Biochemist: A tryptophan sits among the charged side chains of a helix in our target, a molybdate transport system regulatory protein from Bacteroidota, or possibly one domain of it.

The target sequence is: MKKSTVKLKSKLWIEINGIKCFGPGPCTLLELIEETGSISQAAKKMNMSYKKAWEIVSRLNDVTGHQFVLSNTGGEHGGGSHISDKAKEMIRNYQHLQERLQGFLEREEGFIDI

The starting antibody Fv is: VH: QVQLQESGPGLVKPSETLSLTCTVSGGSISSRVELWGWIRQPPGKGLEWIGSILHDEFPDYNPSLKSRVTISVDTSKNQFSLKMNSMTAADTAVYYCARQSLRFDREARIAASFTLDYWGQGTLVTVSS VL: QSALTQPPSVSGAPGQRVAISCTGSSATIGDENPVHWYQQLPRTAPKLLIYGNNQRPSGVPDRFSGSQSGTSASLVITGLQPEDEADYFCQSDDDELIADVFGTGTKVTVL

Computed backbone of the complex, before any changes:
């Protein structure tokens, strides 16, 4: 009898005080802001409006009490942004949790025996 | 108290360009936490978002209008403007300018979201020969 | 096209309850797309009535309430008053169009 291939999948997001504020989308947005130096350029790369990108960053700032995106000294119109150390820490922690969760799910795939 | 006032021609000929200006008082167009938008309403019909801009950043436009629309800011006059090319009778509408502000309520656990909290009085633009 | 759909009209007698639905899709209504409501009195500009699905700005009577479930939202007016006769529009983001979208509008008539 052929064994089925079982993959366990999950959705991971972070809620702070009941507010969904971090997950794959916000993580990618912050990485692209650091890479491009621009919120507007990062939003374009994600096929996302500038308004939506700003809402994501503002939610993070509001619920955490930290600034996630900073202006570079001498920044230009629509550019001159980078992510804070708090943002880099959040990205690292989120990605680490994703890796650990995936590892756990892979170890538990044999529990579902079809 | 923020106030917005539309100005511009009430009559535009077909194929010509509409140019409207919104003057902001009681607030600054240079705010980094507010968007400035244009919305229109054909007589007796619903509301249609045209586009929004953050002071001097790139605007977002309604995709159905994007090829004919330009929104710009004049910070020295505390104004923002709408330019819409190739006007037709279907573009006859009341045109509103509005402020979009972040609303947040930590006690109610409401995440920040932009809302249209102040509107101009609206100006009727008729497209007719 | 990706418009939020509302009934064209609802009516009620003074003191009654009316509800206005706003039907969207996974691209327009959900956990990441809060719904806002605007009241437009005759011959006036719209006014923000409800934001973030269910929050009232200062000055809006508590007889107005909002809710969201699945891909739909609802505005409820209890204790209907003659001055509530107006057009009501829901509004959210459309993540597929990358645009702000308004509902089709509902006229509330007070009998």
């Amino acid at each position: 009898m052929k064994k089925s291939t079982v993959k366990l999948k999950s959705k991971l997001w972070i809620e702070i005080n009941g507010i969904k504020c971090f997950g794959p989308g916000p993580c990618t947005l912050l990485e692209l802001i650091e890479e491009t130096g621009s919120i507007s350029q990062a939003a374009k790369k994600m096929n996302m409006s500038y308004k939506k990108a700003w809402e994501i960053v503002s939610r993070l700032n509001d619920v955490t009490g930290h600034q996630f995106v900073l202006s570079n000294t001498g920044g230009e119109h629509g550019g001159g942004s980078h992510i804070s150390d708090k943002a880099k820490e959040m990205i690292r922690n989120y990605q680490h949790l994703q890796e650990r969760l995936q590892g756990f799910l892979e170890r538990e795939e044999g529990f579902i025996d079809i | 108290q923020v106030q917005l006032q539309e100005s511009g021609p009430g009559l535009v000929k077909p194929s010509e360009t509409l140019s409207l200006t919104c003057t902001v008082s009681g607030g600054s167009i240079s705010s980094r936490v507010e968007l400035w938008g244009w919305i229109r309403q054909p007589p007796g019909k619903g509301l249609e978002w045209i586009g929004s801009i953050l002071h001097d950043e790139f605007p977002d436009y309604n995709p159905s209008l994007k090829s004919r629309v330009t929104i710009s800011v004049d910070t020295s006059k505390n104004q923002f403007s709408l330019k819409m090319n190739s006007m037709t009778a279907a573009d006859t509408a009341v045109y509103y300018c509005a402020r979009q502000s972040l609303r947040f309520d930590r006690e109610a656990r409401i995440a920040a979201s932009f809302t249209l909290d102040y509107w101009g009085q609206g100006t009727l633009v008729t497209v007719s020969s | 096209q990706s418009a939020l759909t509302q009934p064209p009209s609802v009516s009620g007698a003074p003191g009654q309850r009316v509800a206005i639905s706003c039907t969207g899709s996974s691209a327009t209504i959900g956990d990441e797309n809060p719904v806002h409501w605007y009241q437009q009195l005759p011959r006036t500009a719209p006014k923000l009535l409800i934001y973030g699905n269910n929050q009232r700005p200062s000055g809006v009577p508590d007889r107005f309430s909002g809710s969201q479930s699945g891909t739909s939202a609802s505005l409820v007016i209890t204790g209907l008053q003659p001055e509530d006769e107006a057009d009501y529009f829901c509004q959210s983001d459309d993540d597929e169009l990358i645009a702000d979208v308004f509902g089709t509008g509902t006229k509330v008539t007070v009998l």

Structural biologist: Every structure and binding verdict here comes from computation rather than experiment. Numbering runs sequentially along each chain. That tryptophan is target W54, and heavy F114 lies against it and target K51 and E55. Light-chain aspartates pair with target K51 and K52, while heavy CDR-H2 meets target Y50. Each step is compared with the best design so far, the reference.

Biochemist: What happens to binding with heavy L35T and light D95E?

Structural biologist: It probably stays level, so the reference stands. Heavy 35 still rests on target K51, and the longer light-chain acid still pairs with target K52. Target K51 trades a salt bridge with light D93 for a hydrogen bond with heavy Q100.

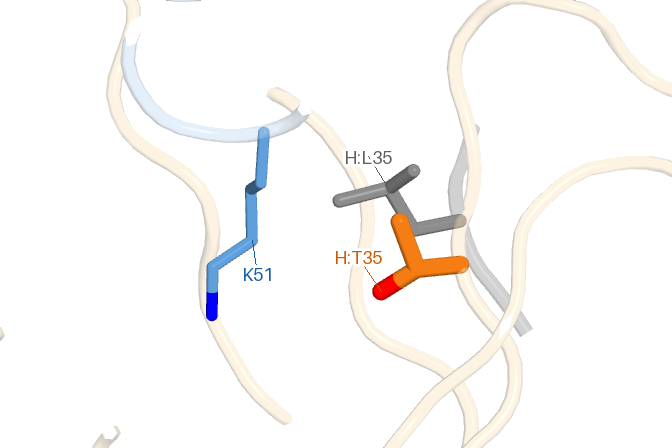
Heavy L35T beside target K51, with the old side chain gray, the new one orange and target residues blue. In every panel, a dashed line is a polar contact in that particular model; the description keeps to bonds found in a majority of the models.

Biochemist: How does heavy F58Y/D60E affect the favourability of binding?

Structural biologist: It is predicted to go up, making this the reference. In CDR-H2, heavy Y58 packs against target K44, which phenylalanine only grazed. Heavy E60 loses the hydrogen bond to the target K51 backbone but keeps that to Y50, and its extra reach may explain new packing on Y50. Either substitution could be responsible.

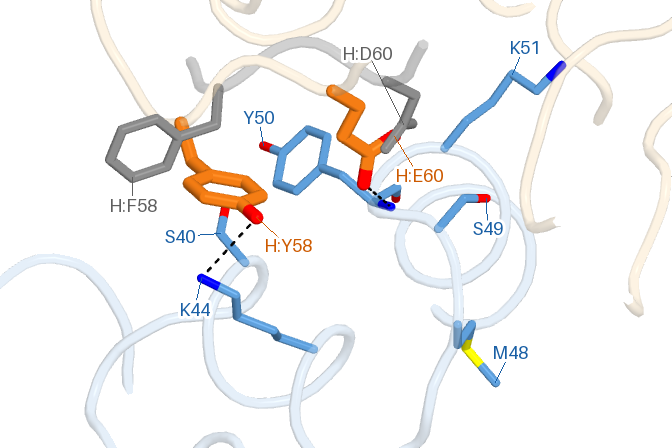
Heavy F58Y/D60E with target S40, K44, S49, Y50 and K51.

Biochemist: What do heavy R32M/A108W and light Q91W do to the strength of the complex?

Structural biologist: They are predicted to weaken it. All three positions only skim the target before and after, so the tryptophans add bulk without real packing. Elsewhere, heavy R106 loses a salt bridge to target D62, which may contribute.

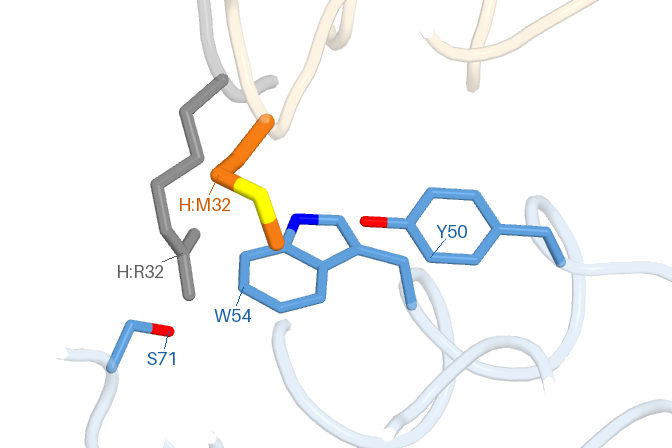
Heavy R32M near target Y50, W54 and S71.

Biochemist: Does heavy E60Y/L102I/R109K make a better or a worse binder?

Structural biologist: A worse one, by prediction. Heavy Y60 packs on target S49 and K51 but gives up Y50, including the backbone hydrogen bond, for which a carboxylate seems better suited. Heavy I102 settles against target E55, and heavy 109 stays peripheral.

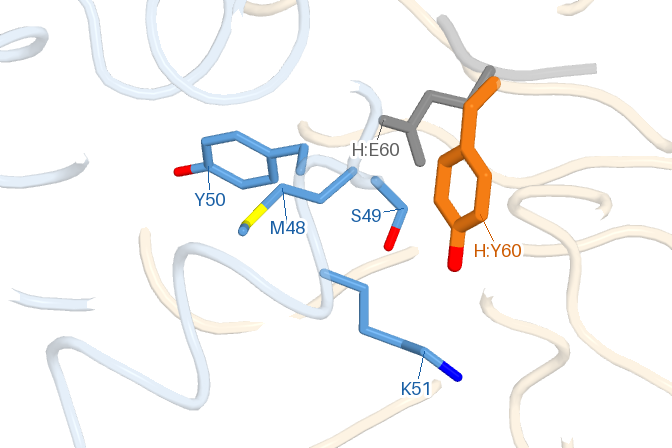
Heavy E60Y with target M48, S49, Y50 and K51.

Biochemist: Is heavy R32E/Y58F better, worse or the same as the reference?

Structural biologist: Worse, in the model. Heavy 58, without its hydroxyl, moves from target K44 to S40, while heavy E32 merely brushes target W54. The reversion hints that tyrosine is useful, but the charge reversal in CDR-H1 could also be the cost.

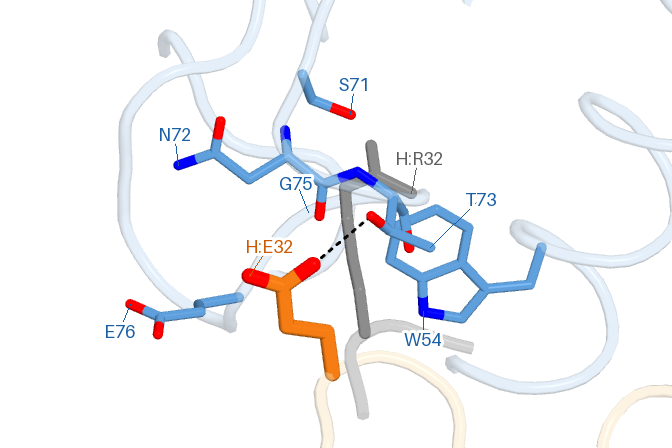
Heavy R32E near target W54 and S71.

Biochemist: What happens to binding with heavy R32T/E60H?

Structural biologist: It probably deteriorates sharply. No reliable pose emerges, so there are no new contacts to read. Removing the carboxylate that holds the target Y50 backbone is one possible cause, and losing the arginine is another.

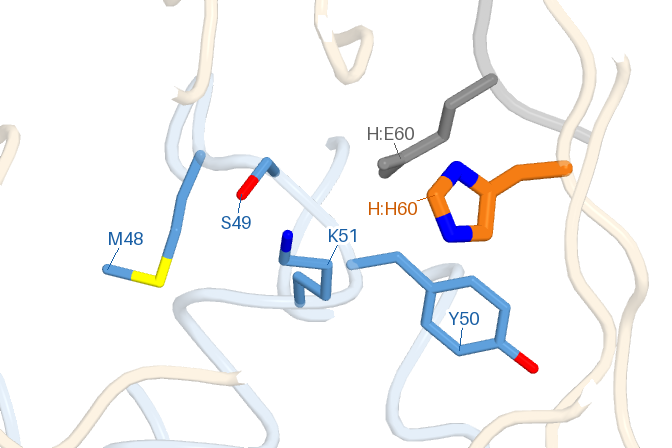
Heavy E60H with target M48, S49, Y50 and K51.

Biochemist: How does favourability respond to heavy H55F/F104K?

Structural biologist: The predictions have it rising, and both are carried forward. In CDR-H3, heavy 104 exchanges packing on target S58 and D62 for a salt bridge to D62, as heavy R106 loses its own. Lysine plausibly suits that acid better than a ring does. Heavy I110 also gains packing on target I19, D62 and V63. Heavy 55 has no steady contact either way, though it may act indirectly.

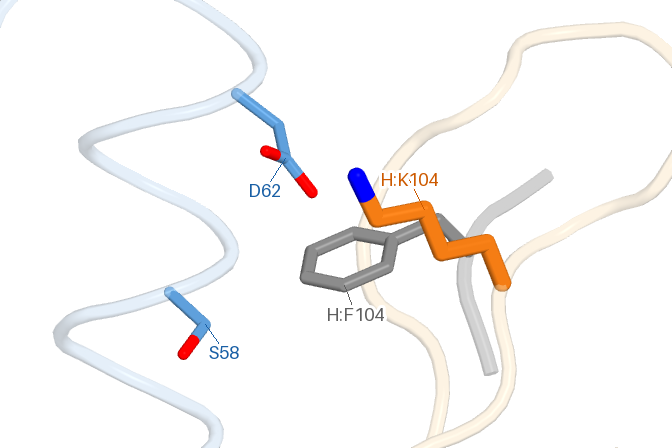
Heavy F104K with target S58 and D62.

Biochemist: What do heavy R32M and light D95Q do to the complex?

Structural biologist: They likely weaken it. Heavy M32 makes a backbone hydrogen bond to target Y50, where arginine made only glancing contacts, but heavy E60 loses packing on Y50 and heavy I110 on target D62. Light 95 stays marginal, although neutralizing it may reduce attraction to target K52.

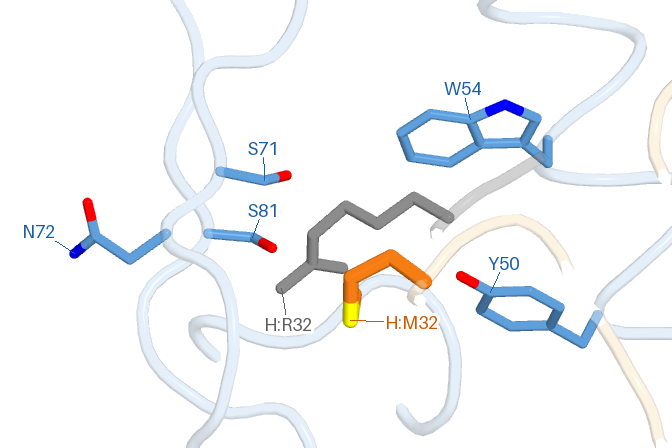
Heavy R32M near target Y50, W54, S71 and S81.

Biochemist: Is the binder better or worse with heavy V33N/A112V?

Structural biologist: Better, as modelled, and it becomes the reference. Heavy N33 replaces packing on target W54 with a hydrogen bond, and neighbouring heavy R32 now lies against that ring. An indole offers both a polar NH and a broad face, so this arrangement may suit it. Heavy V112 keeps its backbone hydrogen bond to target R59, and its share of the gain is unclear.

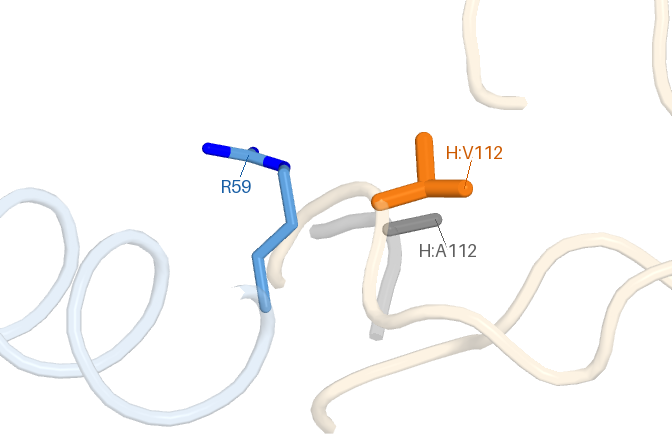
Heavy A112V beside target R59.

Biochemist: How does heavy I110Q/F114T compare with the reference?

Structural biologist: Far worse, in the prediction, and the pose shifts. Heavy Q110 only brushes the target where isoleucine packed on I19, R59, D62 and V63. Heavy T114 loses target W54 and E55 and hardly reaches K51. Small or polar side chains probably cannot replace this hydrophobic cover.

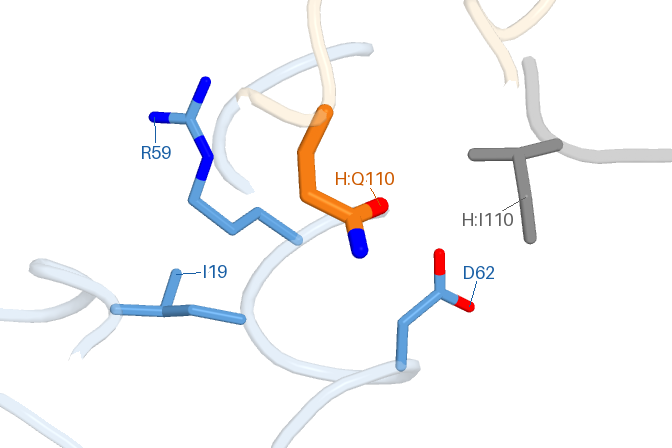
Heavy I110Q with target I19, R59 and D62, the old binder laid onto the new pose.

Biochemist: What happens to binding with heavy E57G/Q100H and light P34Y?

Structural biologist: It probably improves, and all three join the reference. Heavy G57 gives up packing and a hydrogen bond with target S40, but heavy Y58 now packs there. Heavy H100 rests on target K51, which glutamine scarcely reached, and light Y34 grazes target R59. Heavy R32 gains packing on target I39 and a hydrogen bond to S81. Glycine may let the loops settle, though nothing isolates its effect.

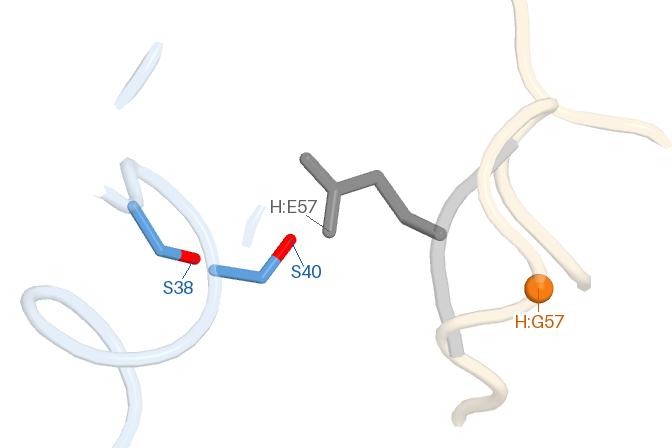
Heavy E57G near target S38 and S40.

Biochemist: How does heavy Y58L/V112Y affect favourability?

Structural biologist: It is expected to go down. Heavy 58 still packs on target S40, and heavy 112 keeps its backbone bond to target R59. Heavy A111 loses its own backbone bond to R59, perhaps because the bulky neighbour disturbs the loop.

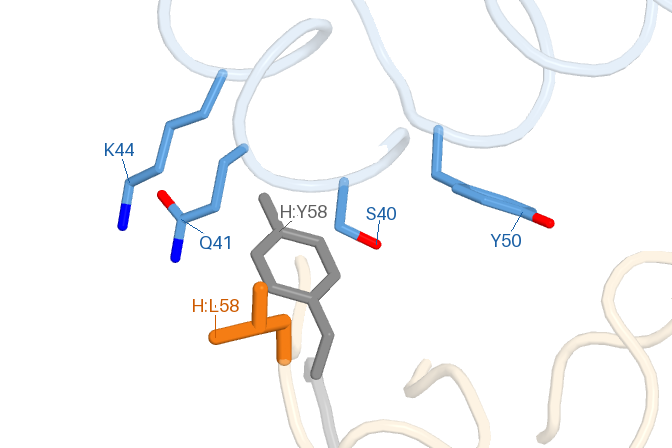
Heavy Y58L with target S40, Q41, K44 and Y50.

Biochemist: What do heavy S30E and light D100P do to the strength of the complex?

Structural biologist: The model says they weaken it. Heavy 30 loses its packing on target H77. Proline cannot make light D100's salt bridge to target K51, and light D95 loses its bridge to K52 too. Leaving those lysines without their acid partners is a plausible cost.

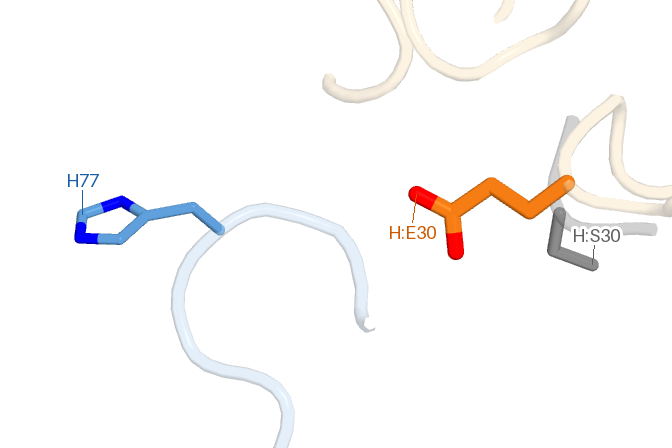
Heavy S30E near target H77.

Biochemist: Does heavy F55H/F114N give a better or a worse binder?

Structural biologist: A much worse one, computationally. Heavy F55 packs on target H77 in the current reference, and histidine loses that. Heavy N114 keeps target K51 but loses W54 and E55, including the backbone hydrogen bond. The resemblance to the threonine variant points toward the missing ring at heavy 114.

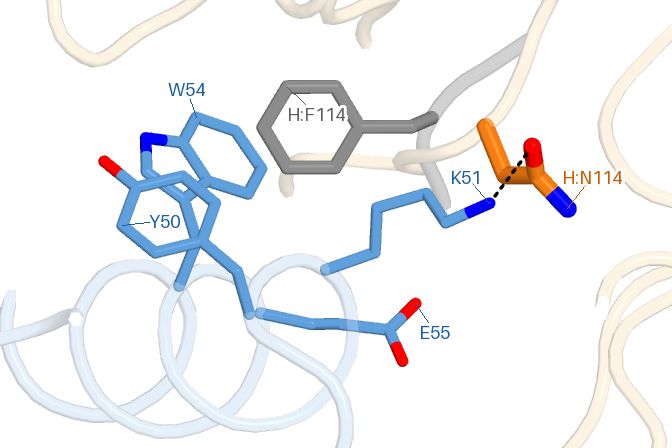
Heavy F114N with target Y50, K51, W54 and E55.

Biochemist: Are heavy L54M/S113R and light D95E together better, worse or the same?

Structural biologist: Predicted to be worse. Heavy M54 stays on target Y50, and light E95 stays paired with target K52. Heavy R113 turns serine's hydrogen bond to target E55 into a salt bridge, but puts positive charge near target R59. Heavy A111 and V112 lose their backbone bonds to R59, so repulsion or crowding may outweigh the new pair.

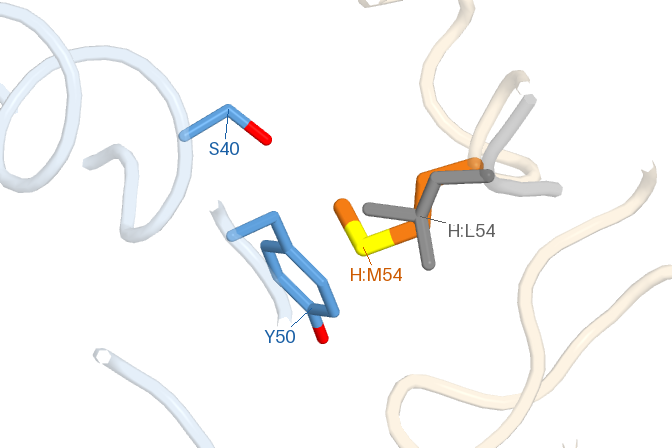
Heavy L54M near target S40 and Y50.

Biochemist: What happens to binding with heavy D56L/I110Y/F114K?

Structural biologist: It probably deteriorates a great deal. Heavy L56 gains packing on target G78, but heavy Y110 trades target D62 and V63 for I19, and heavy K114 retains only target K51. Heavy R32 also leaves target I39, W54 and S81. Once again, removing the ring at heavy 114 accompanies a large loss.

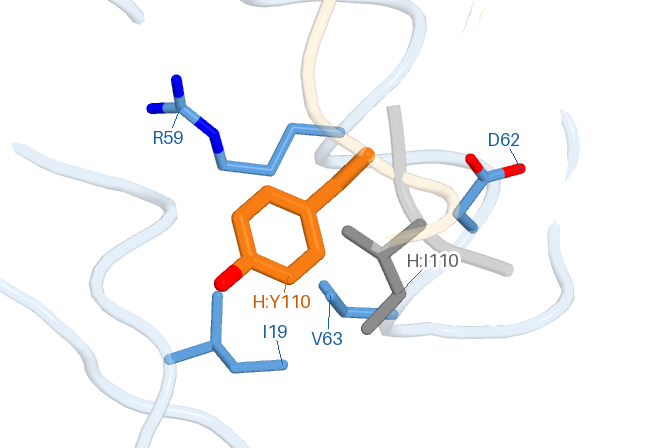
Heavy I110Y with target I19, R59, D62 and V63.

Biochemist: How is favourability affected by heavy L54I/F114W?

Structural biologist: It falls in the prediction. Heavy I54 still packs on target Y50. Heavy W114 covers target K51, W54 and E55 and adds Y50, with a hydrogen bond to the K51 backbone replacing that to E55. However, heavy H100 leaves K51 and light D95 loses its bridge to target K52. The larger ring may crowd its neighbours, though the isoleucine could contribute.

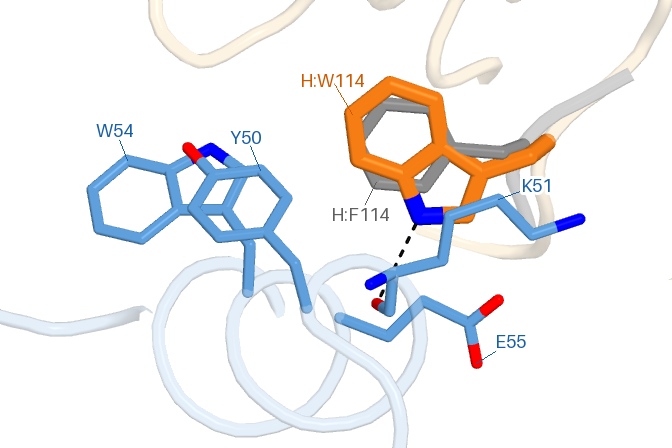
Heavy F114W with target Y50, K51, W54 and E55.

Biochemist: Which design is best overall?

Structural biologist: The one carrying heavy V33N/H55F/E57G/F58Y/D60E/Q100H/F104K/A112V and light P34Y. It is predicted to bind far better than the start, with a confidently modelled interface.

Its sequence is: VH: QVQLQESGPGLVKPSETLSLTCTVSGGSISSRNELWGWIRQPPGKGLEWIGSILFDGYPEYNPSLKSRVTISVDTSKNQFSLKMNSMTAADTAVYYCARHSLRKDREARIAVSFTLDYWGQGTLVTVSS VL: QSALTQPPSVSGAPGQRVAISCTGSSATIGDENYVHWYQQLPRTAPKLLIYGNNQRPSGVPDRFSGSQSGTSASLVITGLQPEDEADYFCQSDDDELIADVFGTGTKVTVL

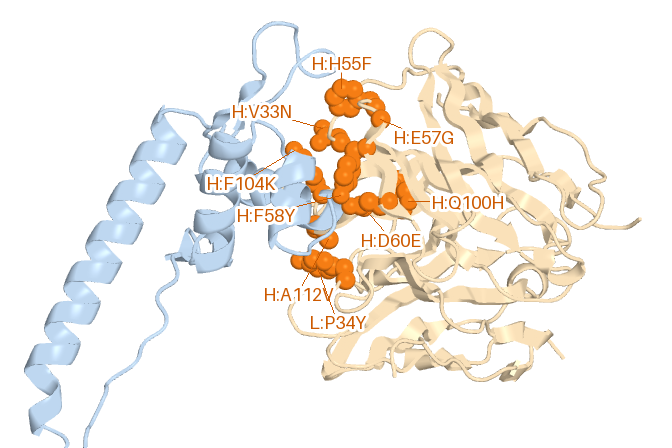
The final complex, target pale blue and binder pale orange, with side chains that differ from the start as orange spheres.

Biochemist: What does this target want from a binder?

Structural biologist: The predictions favour phenylalanine at heavy 114 across target K51, W54 and E55, and isoleucine at heavy 110 over target R59, D62 and V63. Around target W54 they favour arginine at heavy 32 and a hydrogen-bonding asparagine at heavy 33. They also favour glutamate at heavy 60 for the target Y50 backbone, lysine at heavy 104 for target D62, and acids at light 95 and 100 for target K52 and K51. Aromatic rings at heavy 55, 58 and 100 appear to suit target H77, S40 and K51, respectively.

They disfavour small or polar replacements at heavy 114, rings at heavy 60, and bulk or positive charge at heavy 112 and 113, where the loop's backbone holds target R59. Since the substitutions come in groups, each preference remains an inference.